# Fitting a minibinder to a Cytospora Ecp2 protein

The surface this binder covers is a patch of strands and loops on an Ecp2 effector domain-containing protein from the fungus Cytospora. It mixes exposed hydrophobic side chains with glycines and charged loops. A 71-residue minibinder lies against it with a helix and a sheet of three strands.

Target sequence: MRATTIVSLIFAFIGAGGTASNPSKTRDQQVQILCDVQGYVVVEKVDDNIAHLRDLSGNATLGHQEGGGWCYRYSCSYESGIYGCNDNQYDANVPWSTLADYAQTVKDNCTKQLEDGKAHWKVIQGQAFDSNGWNVIVGLKDGTYC

Starting binder: SEVERQMREKLAKLKEVFPGIEVLEIKLSGVTRVPLPDGEDLLIKEYWVTIRTASGQIRRILVTVMVVVPR

Predicted starting complex, target first:
């Protein structure tokens, strides 16, 4: 048996970016996706949020705060939002397209079907963590509407 | 309580994504009450969970628990 299976190291991907990862890297060293710990939002509203970010040019500046957890809601549609968050003690400069790609990755990995009687909704919640200390949240934060 | 059960379940999911973490703090950061039909409310409780990753990074994780309570 050849050793080709040795190189099947899982690399966390930016889903919309579609970039193949270095097989020697671990998930903790790239993008890590956490689903089902935040509030749910309806998928159709998330698509609007992603499209909004893709229409912006340049970079977002994600601020910082002591202890981490600086966040800003860069796109909002009804109760759905995309948040850029930063756990570093220095600002993170992140292209808008990268924020959108991470949000797309959350959508791709964390969308699920809810069944409630006769209702069938596709909903999403999740967070994508970049190895450089910032992250993207898709979902409901603080229970706020736009 | 239902809140405690949900938190334990969500911390278990967190530890699957971040193997070898140390949970440093769980801090309630917000409570929202959403009226539901039939005389019930949805309580949305948001927590910041601070962890140290296996590589030594400090990360803050948003964790939300939701419970339906009678009005």

At the start, the binder's helix rests on the target's Leu34, Asp36 and Val37. Its first two strands meet the target loop carrying Lys141 and Asp142, while its third runs from the target's Phe129 to Gln38. All structures and mutation effects here come from computation, and none was measured in an experiment.

## Round 1: E46N

Q: The binder's Glu46, on the second strand, touches the target's Lys141 and hydrogen-bonds to the backbone of Asp142, close to that residue's negative charge. What does E46N do?

A: Predicted affinity holds steady, and the starting design remains the current lead. Asn46 only grazes those two residues, so lost contact may offset any relief from repulsion.

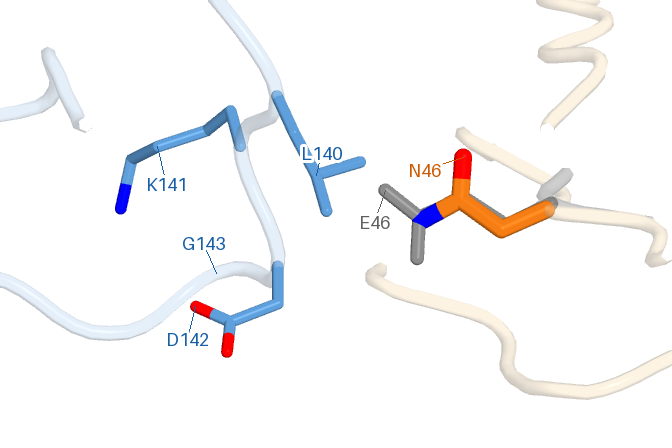
E46N near the target's Lys141 and Asp142, with the old side chain gray, the new one orange and target residues blue. These views use one predicted model apiece and draw its polar contacts as dashes; some don't hold up in repeat predictions, and the text doesn't count them.

## Round 2: R59Q

Q: On the binder's third strand, Arg59 lies against the target's Phe129 and Gly133 and hydrogen-bonds to the Asp130 backbone. How does R59Q fare?

A: It is predicted to be harmless, with no gain to carry forward. Gln59 keeps only the Phe129 contact, suggesting that arginine's charge and hydrogen bond are dispensable here.

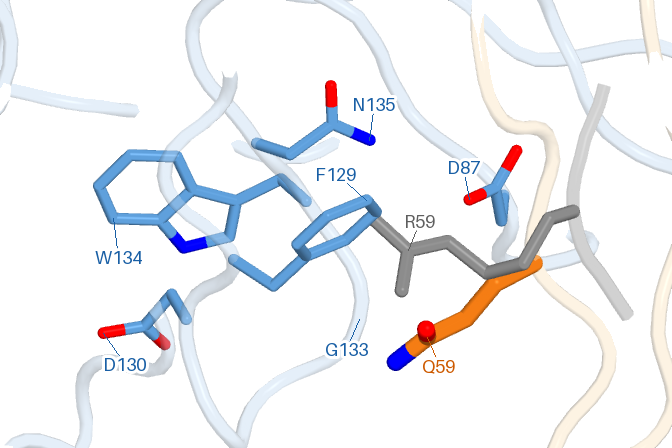
R59Q beside the target's Phe129, Asp130 and Gly133.

## Round 3: K13M, R59H and L62V

Q: The binder's helix residue Lys13 forms a salt bridge with target Asp36, and Arg59 covers target Phe129. Leu62, on the third strand, contacts the target's Gln38, Ile137 and Lys141. What happens with K13M, R59H and L62V together?

A: The variant is predicted to bind worse and is dropped. It has no reliable pose, so contacts cannot explain the loss, and no single mutation can be blamed.

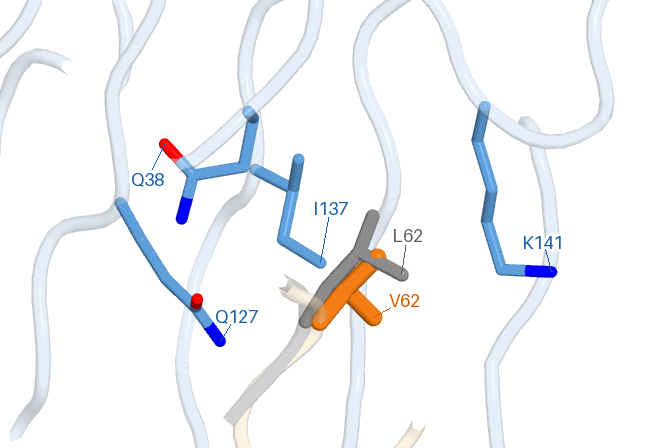
L62V laid onto the earlier design's pose, near the target's Gln38, Ile137 and Lys141.

## Round 4: F18A

Q: Phe18, in the loop after the binder's helix, rests on the target's Gln32 and Phe129. What is the effect of F18A?

A: Predicted affinity falls sharply, and Phe18 stays. The variant cannot be placed with confidence, but a methyl group probably cannot replace the ring's hydrophobic contact with Phe129.

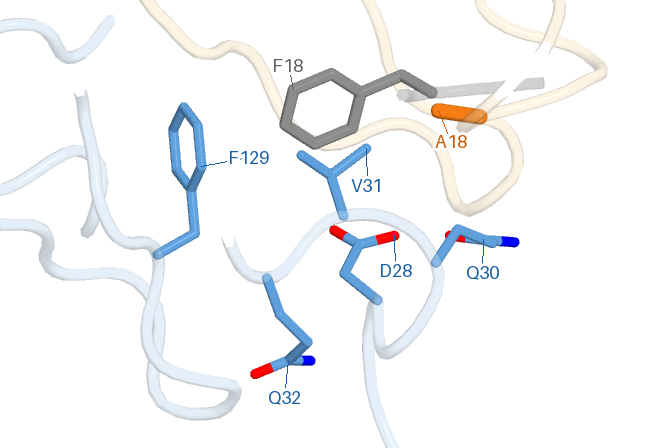
F18A beside the target's Gln32 and Phe129.

## Round 5: R59M

Q: What if R59M puts a nonpolar chain where the binder's Arg59 meets the target's Phe129, Asp130 and Gly133?

A: The design is predicted to bind about as well, so the current lead stands. The pose shifts, and Met59 still leans on Phe129. As with glutamine, covering that ring seems to be enough.

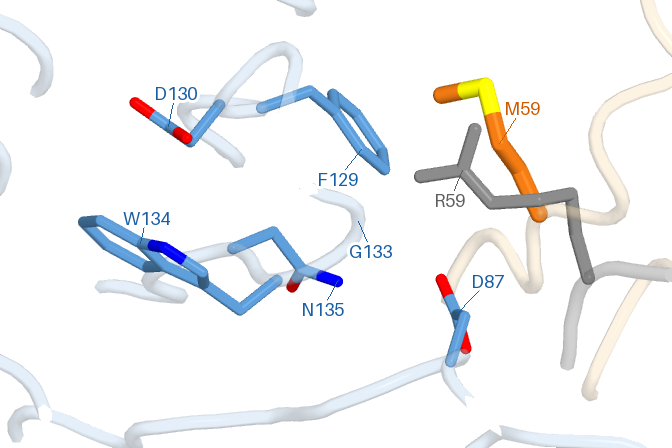
R59M near the target's Phe129, Asp130 and Gly133.

## Round 6: R60H

Q: The binder's Arg60, on the third strand, lies over the target's Gly68 and Gly69, hydrogen-bonding to the Gly68 backbone and, through its own backbone, to target Asp87. How does R60H compare?

A: Predicted affinity rises, and this variant becomes the current lead. In a shifted pose, His60 still covers both glycines and hydrogen-bonds to Asp87 and the Gly69 backbone, while its own backbone bonds to the target's Asp87 and Gln127. Glycines leave the main chain exposed, which plausibly suits a flat, polar ring.

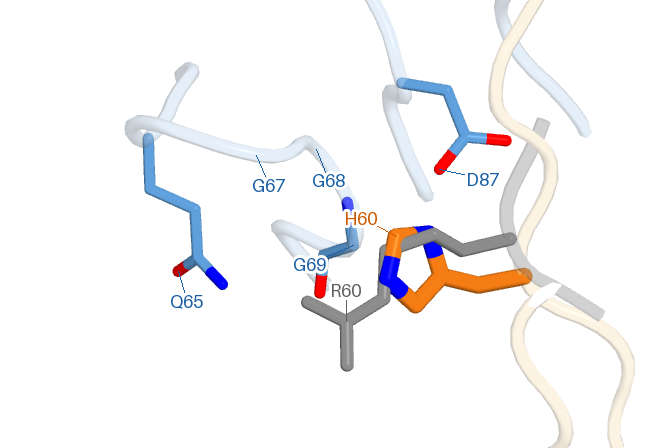
R60H beside the target's Gly68, Gly69 and Asp87.

## Round 7: G30S

Q: Gly30, on the binder's first strand, just brushes the target's Asp142. What does G30S change?

A: Predicted affinity stays level, and the mutation is left behind. Ser30 makes equally little contact, probably because it sits at the edge of the interface.

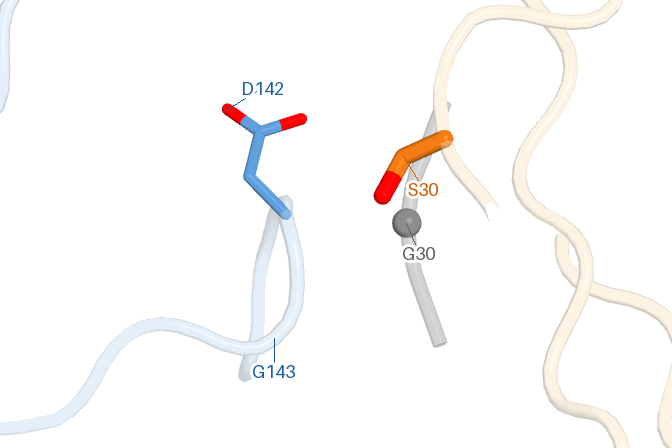
G30S near the target's Asp142 and Gly143.

## Round 8: E46N

Q: With His60 in place, the binder's Glu46 hydrogen-bonds to the target backbone at Asp142 and Gly143, still near the aspartate's charge. What does E46N do in this setting?

A: Here it is predicted to be helpful, and it joins the current lead. The pose moves, and Asn46 hydrogen-bonds to the target backbone at Leu140 and Lys141. The same mutation was neutral in round 1, so His60 may seat the binder where a shorter polar side chain fits this loop better.

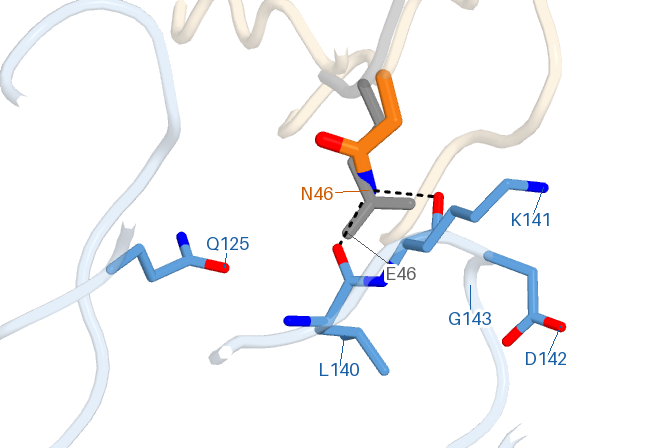
E46N beside the target's Leu140, Lys141 and Asp142.

## Round 9: L62F

Q: The binder's Leu62 sits among the target's Gln38, Ile137 and Lys141. How does L62F fare?

A: It is predicted to be harmful, so leucine stays. Phe62 keeps the backbone hydrogen bonds to the target's Gln38 and Gln127, but its side chain rests only on Ile137 and the binder shifts. The ring is probably too bulky for this space.

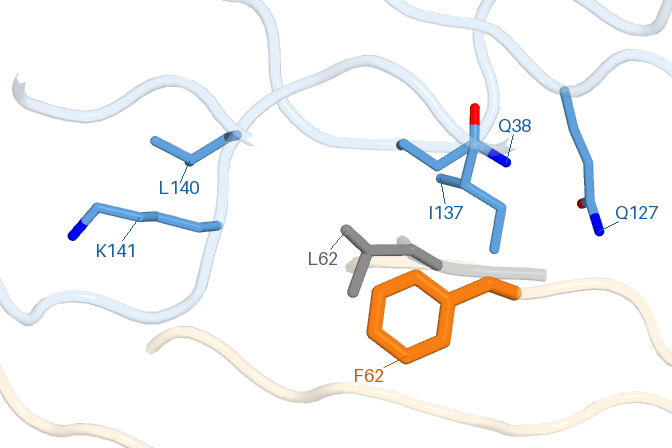
L62F among the target's Gln38, Ile137 and Lys141.

## Round 10: P19D, H60E and L62P

Q: The binder's loop residue Pro19 touches target Phe13, His60 bonds to target Asp87, and the Leu62 backbone bonds to target Gln38 and Gln127. What follows from P19D, H60E and L62P?

A: Predicted affinity falls steeply, and the current lead is unchanged. No dependable pose emerges. Glutamate could repel Asp87, and proline removes a backbone hydrogen-bond donor from the strand, but the three effects cannot be separated.

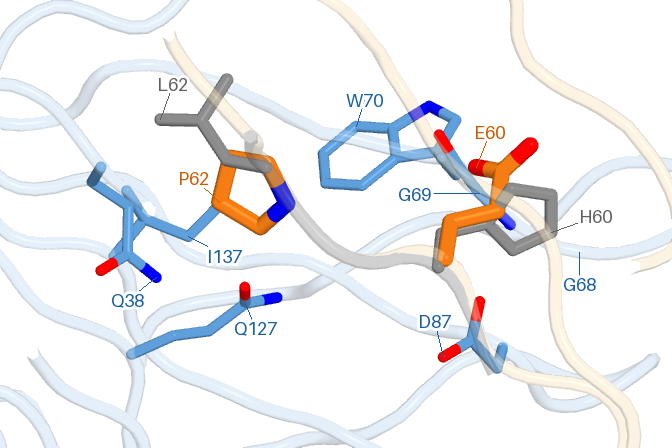
H60E and L62P laid onto the earlier design's pose, near the target's Gln38, Asp87 and Gln127.

## Round 11: K10V, F18Q and L62Y

Q: The binder's helix residue Lys10 leans on target Val37, Phe18 on target Gln32, Leu34 and Phe129, and Leu62 on target Gln38, Ile137 and Lys141. What about K10V, F18Q and L62Y?

A: This combination is predicted to bind far worse and is discarded. Val10 hardly reaches Val37, and Gln18 trades hydrophobic contact for a hydrogen bond to Gln32. Tyr62 reaches target Leu140 but leaves Gln38, and the binder's Thr64 loses its backbone pairing with Val37. Rounds 4 and 9 make positions 18 and 62 likely contributors.

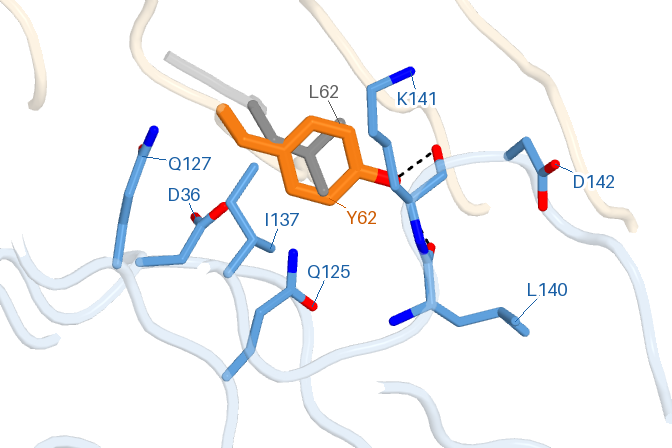
L62Y near the target's Ile137, Leu140 and Lys141.

## Round 12: N46D, I58V and I61V

Q: The binder's Asn46 bonds to the target backbone at Leu140 and Lys141. On its third strand, Ile58 skims target Gly67 and Asp87, and Ile61 contacts target Leu34 and Phe129. What do N46D, I58V and I61V do?

A: Together they are predicted to be harmless, but they are not kept. Asp46 bonds to the backbone of target Asp142 despite the like charge, Val58 remains peripheral, and Val61 retains Phe129. New contacts elsewhere may compensate, or length may matter more than charge at position 46.

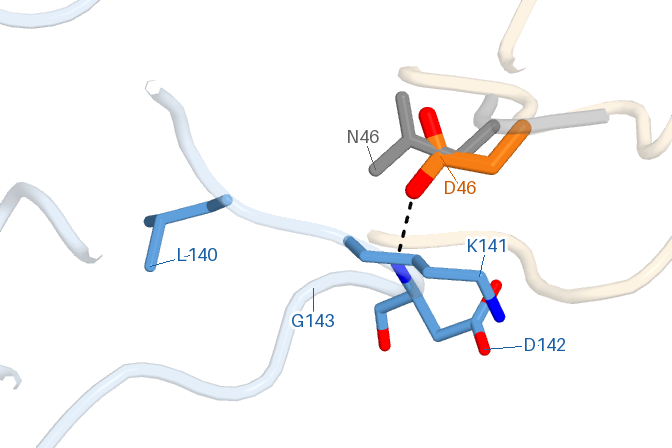
N46D beside the target's Lys141 and Asp142.

## Round 13: I21A, I61A and M66F

Q: The binder's loop residue Ile21 has no consistent target contact, Ile61 touches target Leu34 and Phe129, and Met66, on the third strand, meets target Tyr40. How do I21A, I61A and M66F fare?

A: The trio is predicted to bind better and becomes the current lead. Phe66 lies against the target's Gly39 and Tyr40, Ala61 makes little contact, and Ala21 has no steady partner. As the pose shifts, the backbone of binder Val17 gains a hydrogen bond to target Gln32. Aromatic packing may help, and a smaller residue 61 may let the binder settle, but neither effect is isolated.

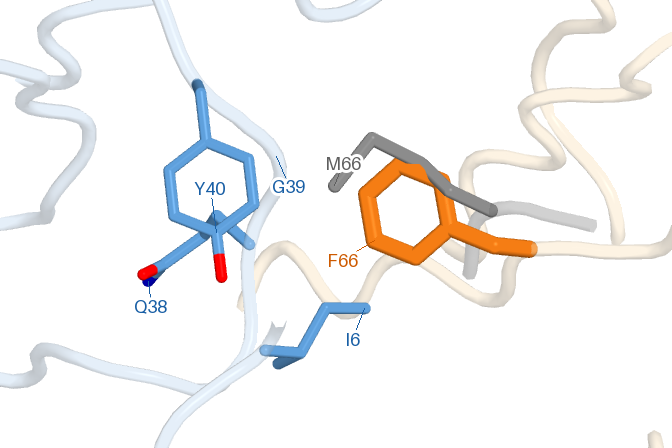
M66F beside the target's Gly39 and Tyr40.

## Round 14: E40R

Q: Glu40, on the binder's second strand, has no lasting contact with the target. What does the charge reversal E40R do?

A: Predicted affinity is essentially unchanged, and Glu40 stays. Arg40 finds no partner either, which likely explains the tie.

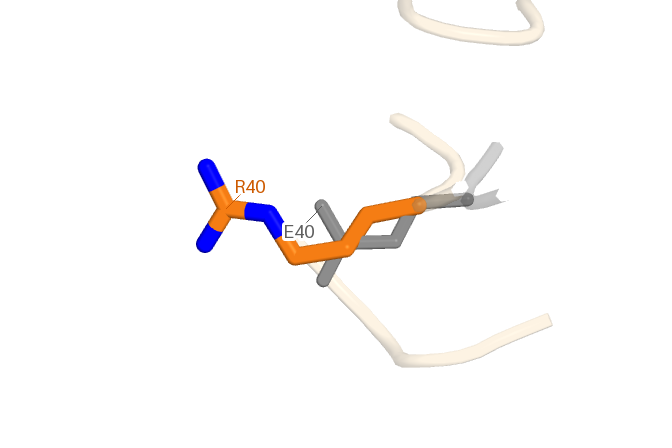
E40R, with no target residue close enough to draw.

## Round 15: S1D

Q: Ser1, at the binder's N-terminus, makes no stable target contact. How does S1D compare?

A: It is predicted to be harmless and is not carried forward. Asp1 also stays off the interface, presumably too distant to matter.

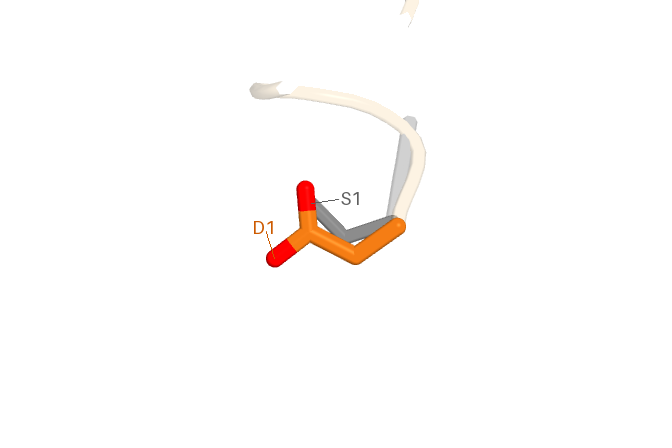
S1D, with no target residue near enough to show.

## Round 16: L62N

Q: The binder's Leu62 still nestles among the target's Gln38, Ile137 and Lys141. What happens with the polar substitution L62N?

A: The variant is predicted to bind about equally well, leaving the current lead in place. Asn62 loses Ile137 but keeps Gln38, Lys141 and the backbone bond to target Gln127. Asparagine resembles leucine in shape, so fit may count for more than hydrophobicity here.

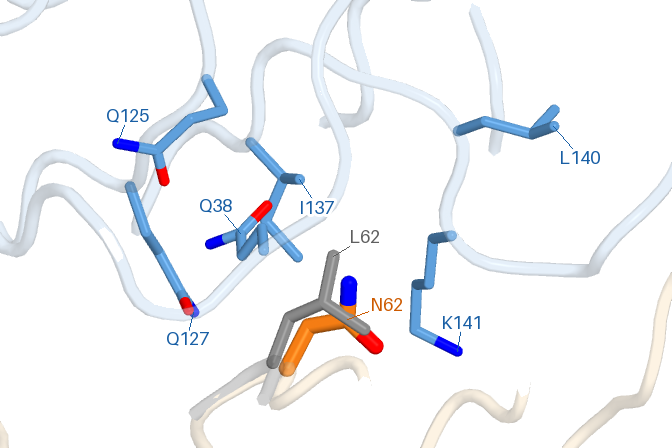
L62N among the target's Gln38, Gln127, Ile137 and Lys141.

## The best design

The round 13 variant ranks highest, carrying I21A, E46N, R60H, I61A and M66F. It is predicted to bind far better than the start, with a confidently modelled interface.

Final binder: SEVERQMREKLAKLKEVFPGAEVLEIKLSGVTRVPLPDGEDLLIKNYWVTIRTASGQIRHALVTVFVVVPR

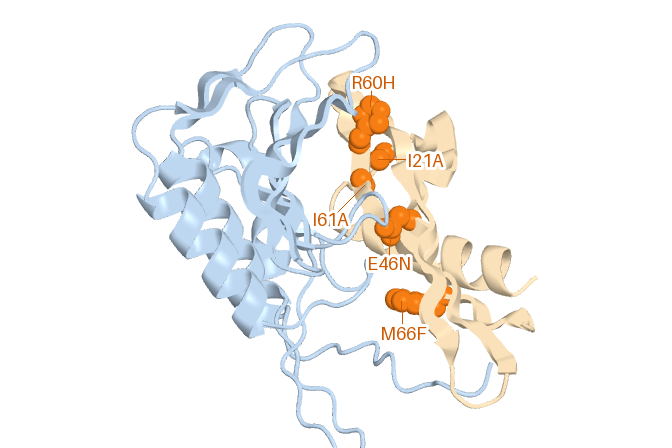
The final complex, with the target pale blue, the binder pale orange and side chains that differ from the start as orange spheres.

## What this target wants

The predictions favor a binder that covers the target's hydrophobic patch, with Phe18 on target Phe129 and Leu14 and Val17 on target Leu34. The binder's Trp48 lies against target Cys71 and Ile137, and Thr64 pairs with the backbone of target Val37. Of these binder residues, only Phe18 was varied.

Where the target exposes backbone, compact polar side chains do well: histidine at binder position 60 and, alongside it, asparagine at 46. Position 62 suits a leucine-like shape, while 59 accepts arginine, glutamine or methionine over target Phe129. Phenylalanine at 66 is favored as part of a set with alanines at 21 and 61. The changes tried at binder positions 1, 30 and 40 make little difference.

The predictions argue against removing the ring at position 18 or adding one at 62. On weaker evidence from combined mutations, they also disfavor an acid at 60 and a proline at 62.